Antibody variants against a NIPSNAP family protein

The starting design was an antibody Fv for which no reliable placement was found on its target, a NIPSNAP family protein from a Eubacteriaceae bacterium. All structures and binding outcomes were computed, not measured.

Target sequence: MVYEMRIYHIAAGKRKELENRFQNVTFSLLEKHGIEVCDYWLDEEGKTLCYICRFGDSAMRNGQWEAFKTDPEWKAAKAKSEEKGALVDKIESYVVMRPDYIRPLWKE

Starting design: VH: QVQLQQPGAELVMPGASVKLSCKASGYTFTHHNMHWVKQRPGEGLEWIGEIFIFIDLTNDNQKFKGKATLTVDKSSSTAYMQLSSLTSEDSAVYYCARDVYSAWRSRAMDYWGQGTSVTVSS VL: DIQMTQSPSSLSASLGGKVTITCKASQDIFNTLAWYQHKPGKGPRLLIHYASNLAPGIPSRFSGSGSGRDYSFSISNLEPVDIATYYCLQRRGTYTFGAGTKLELK

Predicted starting complex, target first:
């Protein structure tokens, strides 16, 4: 099991648009490509959105992200939602591993 | 209270078109996708497509490409489905359904209209 | 496209009994499966989402389980109000209903 922590730096004034895209499009497309979201958070000021997702292994992670990024449905949704500017200034990504001494707080 | 209001019945001529309406109330219309589902008499449910209302894009079942066209009017909170070139195979009940508030795992068609019965006259 | 094979097509059972309905997908659907109840003259009703999660207001005598391609739905302590047709629905990319299972009481 491979985990990835993703941190989205939300463009000024674009919080609602980004949340709406996640709720109505992005989560469904992540599921379409087998990318399981473990949990999802927004900071109190609404400037940063983060989530943890997981994959069976690194090869699956690479293939699943490539399939997501090239999906015409995703490309159309991204283009349409960003007609008045990008929703995200920056995305940080960290591939992470659970240490053996940690039990997950969510069901695996 | 979430409600999806559909006309009860439509009687239409073969070869014509019909535009079915689904008026939403009790929630923020643009925050949820809308689905359309067909059921012929004595048959099961069949997914036609969905519209991502916030960004005005559709995800259509290829079987209904050229038959069904999904649109919305955001100002009236109304979803539409136009059926074209009607035949007896199009005689069915047509449902609209809202998806649930989408978090990564909770997405499903949680509220449904009562359906519009379309009859294509012989 | 992902095909869904729902079994059986019909069931008869006694009040207070238990029934189980299955759906098999042609590919892994990653638990993106819902179960619906449909009664004549009404819109379908969501019972279960994400394979095993009860929808709001649904009694715990309804349950779902499974993973990968193989999913099950059960009703325990059957009541007269449970007379309906039941459908699974997969939602990986596109949406595909199972053919339905008509439940009747003996």
């Amino acid at each position: 099991m491979v985990y990835e922590m993703r941190i989205y730096h939300i463009a000024a004034g674009k919080r609602k648009e980004l949340e709406n895209r996640f709720q109505n499009v992005t989560f469904s497309l992540l599921e379409k490509h087998g990318i399981e979201v473990c949990d999802y958070w927004l900071d109190e000021e609404g400037k940063t959105l983060c989530y943890i997702c997981r994959f069976g292994d690194s090869a699956m992670r690479n293939g699943q992200w490539e399939a997501f990024k090239t999906d015409p449905e995703w490309k159309a949704a991204k283009a349409k939602s960003e007609e008045k500017g990008a929703l995200v200034d920056k995305i940080e990504s960290y591939v992470v591993m659970r240490p053996d001494y940690i039990r997950p707080l969510w069901k695996e | 209270q979430v409600q999806l209001q559909q006309p009860g019945a439509e009687l239409v001529m073969p070869g014509a078109s019909v535009k079915l309406s689904c008026k939403a109330s009790g929630y923020t219309f643009t925050h949820h996708n809308m689905h359309w589902v067909k059921q012929r008499p004595g048959e099961g449910l069949e997914w036609i497509g969905e519209i991502f209302i916030f960004i005005d894009l559709t995800n259509d079942n290829q079987k209904f490409k050229g038959k069904a066209t999904l649109t919305v009017d955001k100002s009236s909170s109304t979803a539409y489905m136009q059926l074209s070139s009607l035949t007896s195979e199009d005689s069915a009940v047509y449902y609209c359904a809202r998806d649930v508030y989408s978090a990564w795992r909770s997405r499903a068609m949680d509220y449904w209209g009562q359906g519009t019965s379309v009859t294509v006259s012989s | 496209d992902i095909q869904m094979t729902q079994s059986p097509s019909s069931l008869s059972a006694s009040l207070g009994g238990k029934v189980t309905i299955t759906c098999k997908a042609s590919q892994d659907i990653f638990n993106t499966l819902a179960w619906y109840q449909h009664k004549p003259g009404k819109g379908p009703r969501l019972l279960i989402h994400y394979a095993s999660n009860l929808a709001p207001g649904i009694p715990s005598r309804f349950s779902g389980s499974g993973s990968g391609r193989d999913y099950s739905f059960s009703i325990s302590n059957l009541e007269p109000v449970d007379i309906a047709t039941y459908y699974c629905l997969q939602r990986r990319g596109t949406y595909t209903f199972g053919a339905g299972t008509k439940l009747e009481l003996k």

Heavy- and light-chain residues carry the prefixes H: and L:, and target residues have none. Numbering is sequential along each chain. Each mutant was built on and compared with the working design, the best at that point.

Predicted affinity for the target after H:L57->Y, in CDR-H2, was reduced. The antibody lacked a dependable pose with either leucine or the larger tyrosine, so no contacts could explain the decline.

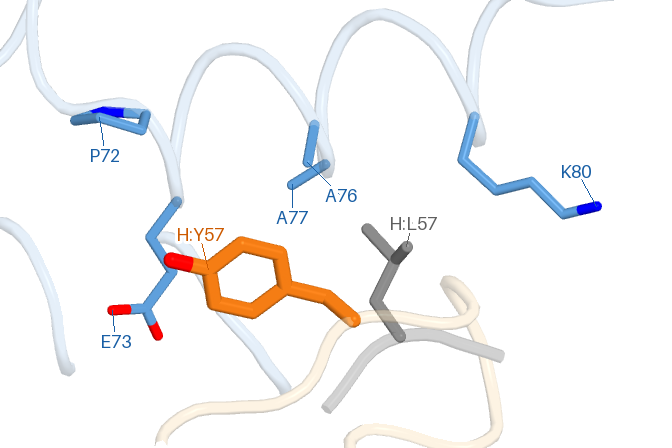
H:L57->Y near E73, A76, A77 and K80, with the old side chain gray, the new one orange and target residues blue. Dashes in these pictures mark polar contacts in a single prediction; some don't hold up in repeat predictions, and the text doesn't count them.

With H:H31->D, in CDR-H1, the antibody was predicted to bind far more tightly. It now took up a defined position, in which the backbone of H:D31 hydrogen-bonded to N24 on a target helix. A backbone bond does not itself require aspartate, but the negative side chain may have suited the nearby K16. This mutant became the working design.

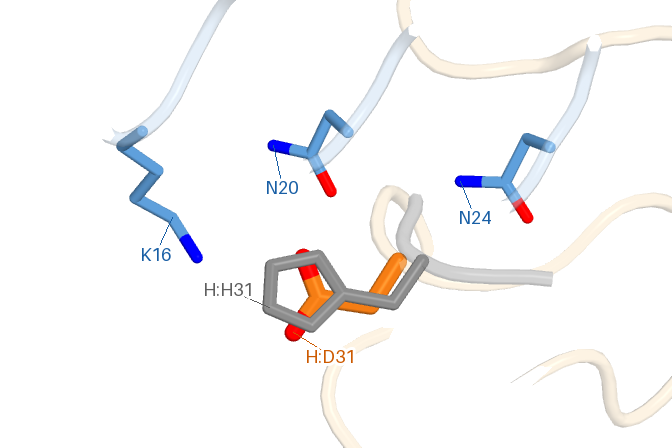
H:H31->D with target residues K16, N20 and N24.

In the modelled complex, H:I53->P in CDR-H2 was roughly neutral for affinity. Neither residue kept up any contact with the target, which may explain why the rigid proline was tolerated. H:F52 gained packing against N20 and N24, and the backbone of H:D56 gained a hydrogen bond to K80, without net benefit. Isoleucine was retained.

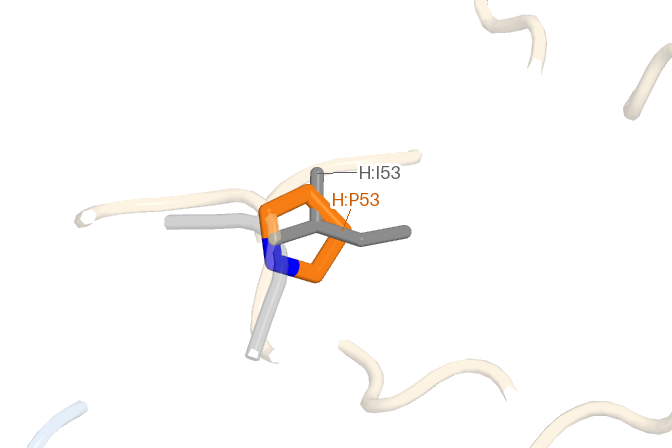
H:I53->P, with no target residue close enough to be drawn.

Predicted binding of the CDR-H3 double mutant H:W104->R and H:A108->N was improved. The tryptophan had rested against F27 and V37, whereas the arginine had no lasting target partner, and neither did the old or new residue at H:108. The contacts therefore did not explain the gain, and this comparison could not assign it to either change. Both were carried forward.

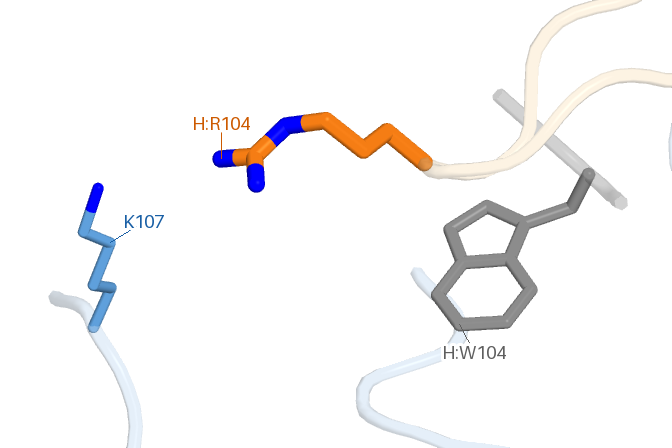
H:W104->R near target K107, with the old binder laid onto the new pose.

Computed affinity after H:H32->Y in CDR-H1 and H:L57->F in CDR-H2 was greatly reduced. H:H32 had only grazed N24, while H:L57 had lain against A76, A77 and K80 on a helix. With both changes, the antibody could no longer be placed reliably. The larger rings may have crowded the interface, though their effects could not be separated.

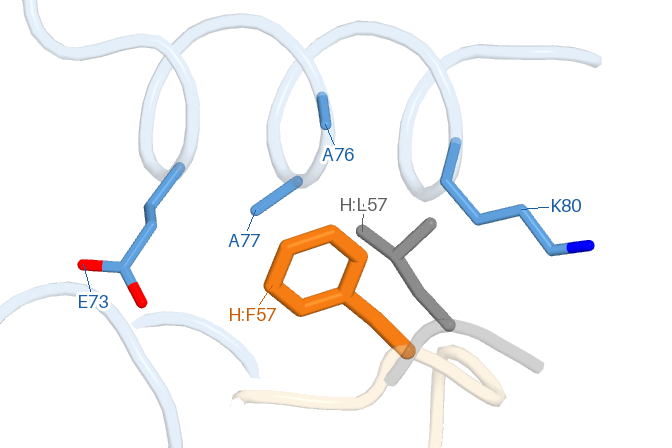
H:L57->F with target residues E73, A76, A77 and K80.

The reversion H:R104->W was expected to bind more loosely than the working design. Neither side chain engaged the target consistently. Elsewhere, H:F54 exchanged its packing against R21 and V25 for contact with E17, and H:Y101 lost Q23. Because H:N108 remained, this isolated a preference for arginine in that background, perhaps acting indirectly through the seating of the loops. Arginine was kept.

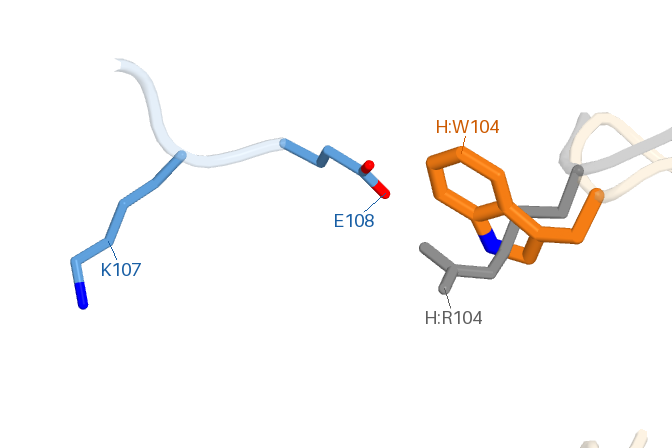
H:R104->W with target residues K107 and E108.

For the antibody in complex with the target, L:G93->P in CDR-L3 sharply lowered predicted affinity. The glycine had made only glancing contact with K32 and E73, yet the proline mutant had no well-defined pose. Proline restricts the backbone, so it may have excluded a loop shape available to glycine.

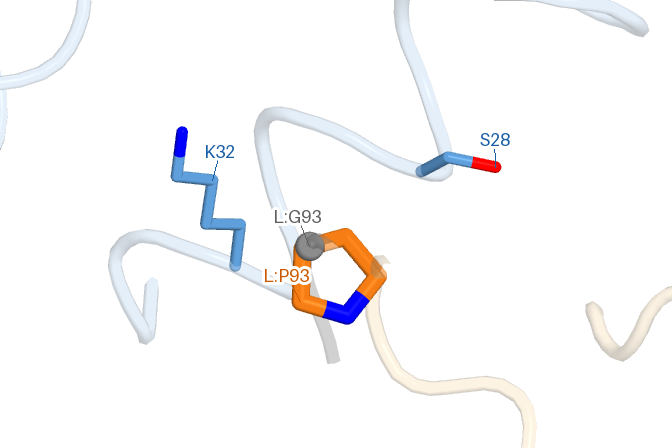
L:G93->P with target residues S28 and K32.

In terms of predicted binding, the L:G93->E mutant was severely impaired. Glutamate packed against K32, which glycine had merely brushed, but formed no salt bridge. L:R92 gained a hydrogen bond to the backbone of E31, while L:F30 lost its contact with G34 in a target loop. Together with the proline result, this suggested that the position needed the small size or backbone freedom of glycine.

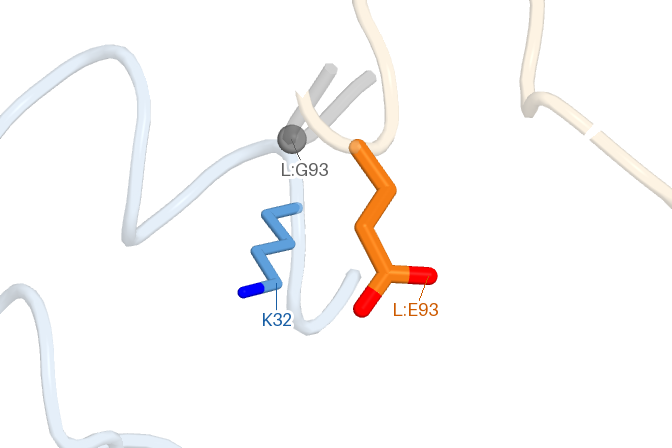
L:G93->E beside target K32.

Modelled affinity after H:I55->W, in CDR-H2, was much reduced. Isoleucine had fitted against the helical residues A77, K80 and S81. Tryptophan kept K80 and S81 but touched E17 in place of A77. In addition, H:F54 lost R21 and V25, and H:L57 lost A76, suggesting that the bulky ring displaced its neighbours in the loop.

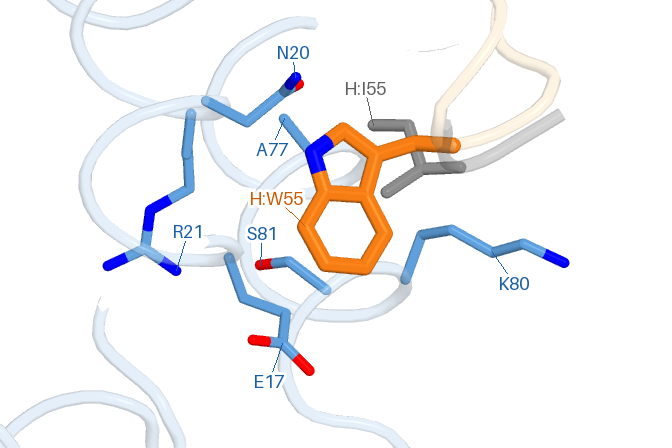
H:I55->W among target residues E17, A77, K80 and S81.

The H:I55->E mutant was predicted to bind far more loosely than the working design. The packing against A77, K80 and S81 gave way to an uncertain pose, even though K80 offered a possible charge partner. With both tryptophan and glutamate disfavored, this patch appeared to call for a compact, nonpolar side chain.

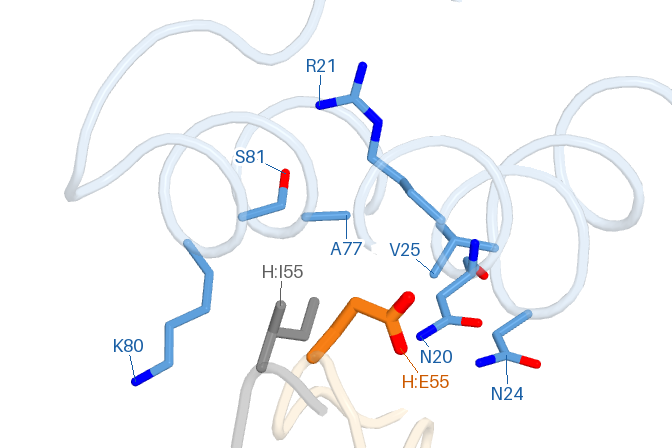
H:I55->E among target residues R21, V25, A77, K80 and S81.

In the computed complex, H:F54->E in CDR-H2 was a strongly affinity-reducing change. Phenylalanine had spread across N20, R21, N24 and V25, whereas the glutamate mutant had no trustworthy placement. Burying a carboxylate is costly, and any attraction to R21 apparently failed to make up for that cost and the lost ring.

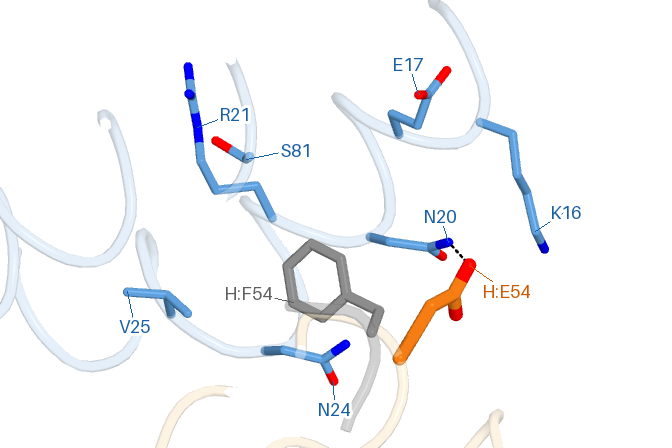
H:F54->E among target residues N20, R21, N24 and V25.

Predicted binding of the CDR-H2 double mutant H:F52->I and H:F54->Q was essentially unchanged. At H:52, isoleucine kept the contact with V25 but gave up N24. Glutamine at H:54 hydrogen-bonded to and packed against N20, a narrower footprint than that of phenylalanine. The backbone bond from H:D31 to N24 disappeared, as did a close approach between the like charges of H:E50 and E73. Gains and losses may have cancelled, and the pair was not adopted.

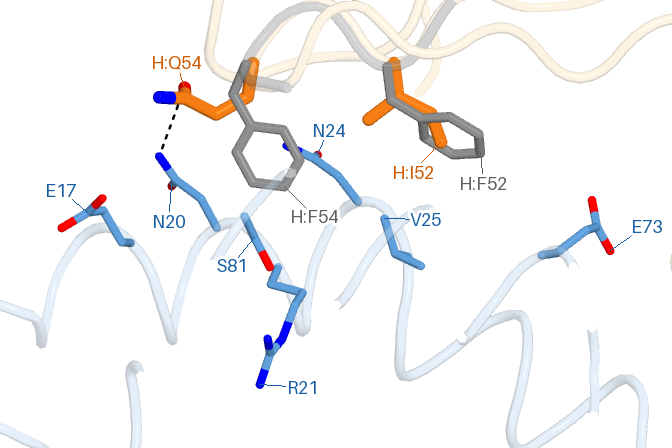
H:F54->Q and H:F52->I with target residues N20, R21, N24, V25 and E73.

Expected affinity after H:D31->H and H:I55->L was greatly reduced. In the working design, H:D31 had formed a salt bridge with K16, a hydrogen bond to N20 and its backbone bond to N24, while H:I55 had covered A77, K80 and S81. The mutant lacked a reliable pose. Removing the negative charge was a plausible cause, given the earlier result at H:31, but the different branching of leucine may also have mattered.

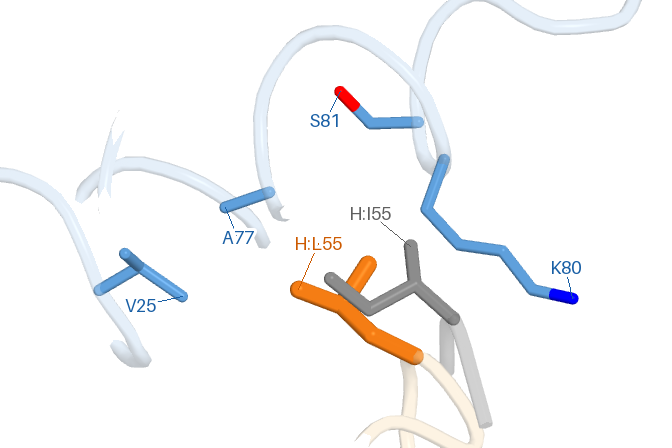
H:I55->L with target residues V25, A77, K80 and S81.

With H:L57->T, binding was predicted to be far weaker. Leucine had packed along A76, A77 and K80, and with the shorter, more polar threonine the placement became uncertain. Alanine methyl groups and the hydrocarbon stem of lysine probably suited leucine in both size and polarity, consistent with the poorer mutants carrying tyrosine or phenylalanine here.

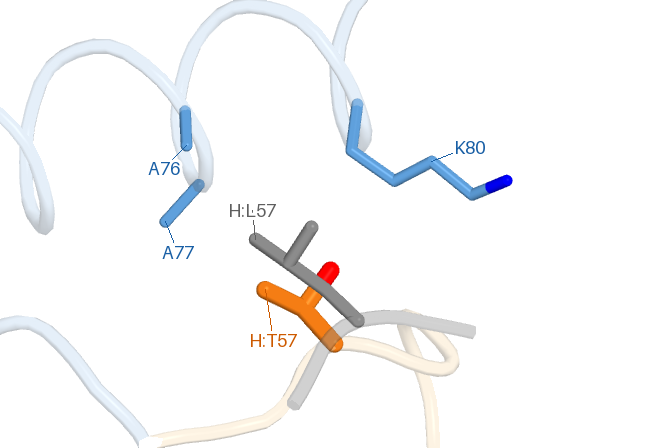
H:L57->T with target residues A76, A77 and K80.

In the modelled complex, H:F52->I alone was an affinity-enhancing change. Isoleucine again held V25 and released N24, and H:F54 lost its own contact with V25. H:E50 also ceased to sit close to E73, so relief of charge repulsion may have outweighed the reduced packing. The result implied that H:F54->Q had offset this benefit in the double mutant. The change was kept.

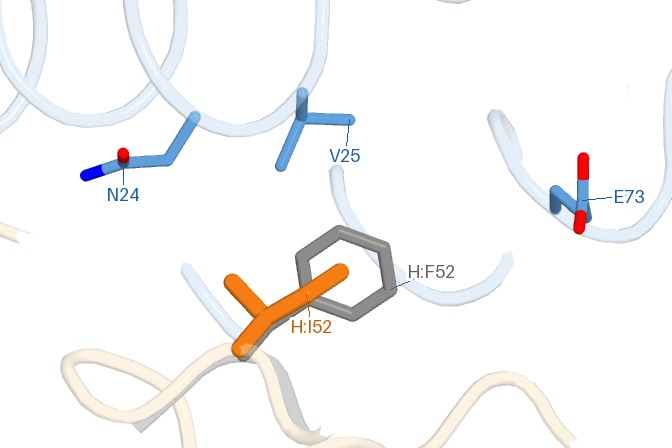
H:F52->I with target residues N24, V25 and E73.

The best design overall thus combined H:H31->D, H:F52->I, H:W104->R and H:A108->N. It had a confidently modelled interface and was predicted to bind far better than the starting design.

Final design: VH: QVQLQQPGAELVMPGASVKLSCKASGYTFTDHNMHWVKQRPGEGLEWIGEIIIFIDLTNDNQKFKGKATLTVDKSSSTAYMQLSSLTSEDSAVYYCARDVYSARRSRNMDYWGQGTSVTVSS VL: DIQMTQSPSSLSASLGGKVTITCKASQDIFNTLAWYQHKPGKGPRLLIHYASNLAPGIPSRFSGSGSGRDYSFSISNLEPVDIATYYCLQRRGTYTFGAGTKLELK

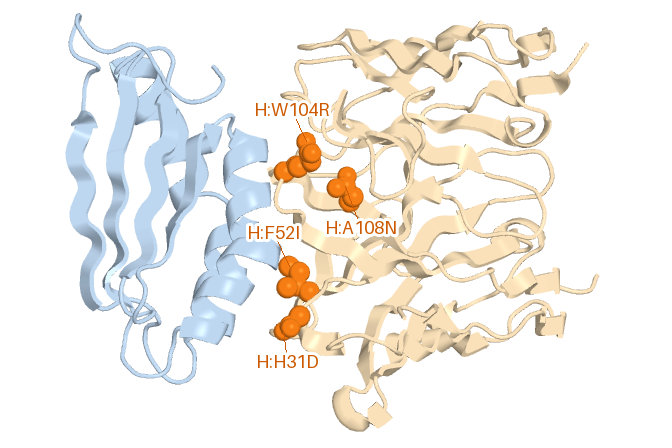
The whole final complex, with the target pale blue, the binder pale orange and side chains that differ from the start as orange spheres.

Overall, the predictions favored a nonpolar CDR-H2 surface fitted to the target's helices: isoleucine at H:52 against V25, phenylalanine at H:54 against N20 and R21, isoleucine at H:55 against A77, K80 and S81, and leucine at H:57 against A76 and A77. They also favored aspartate at H:31, hydrogen-bonded to N20 and N24, along with glycine at L:93 and arginine over tryptophan at H:104, although these two made little or no direct contact.

The rest of the modelled interface came from positions that were never varied. H:N33 hydrogen-bonded to the backbone of N24, H:N59 to E73, H:R105 to the strand backbone at V37 and C38, and H:R107 to S28 and the backbone of Q23, while H:Y101 lay against Q23 and F27. In the light chain, L:R91 formed a salt bridge with E31, and L:F30, L:T32 and L:R92 met G34, E31 and K32, respectively. Within this frame, the predictions argued against histidine at H:31, negative charge at H:54 or H:55, a bulky ring at H:55, tyrosine or threonine at H:57, and proline or glutamate at L:93.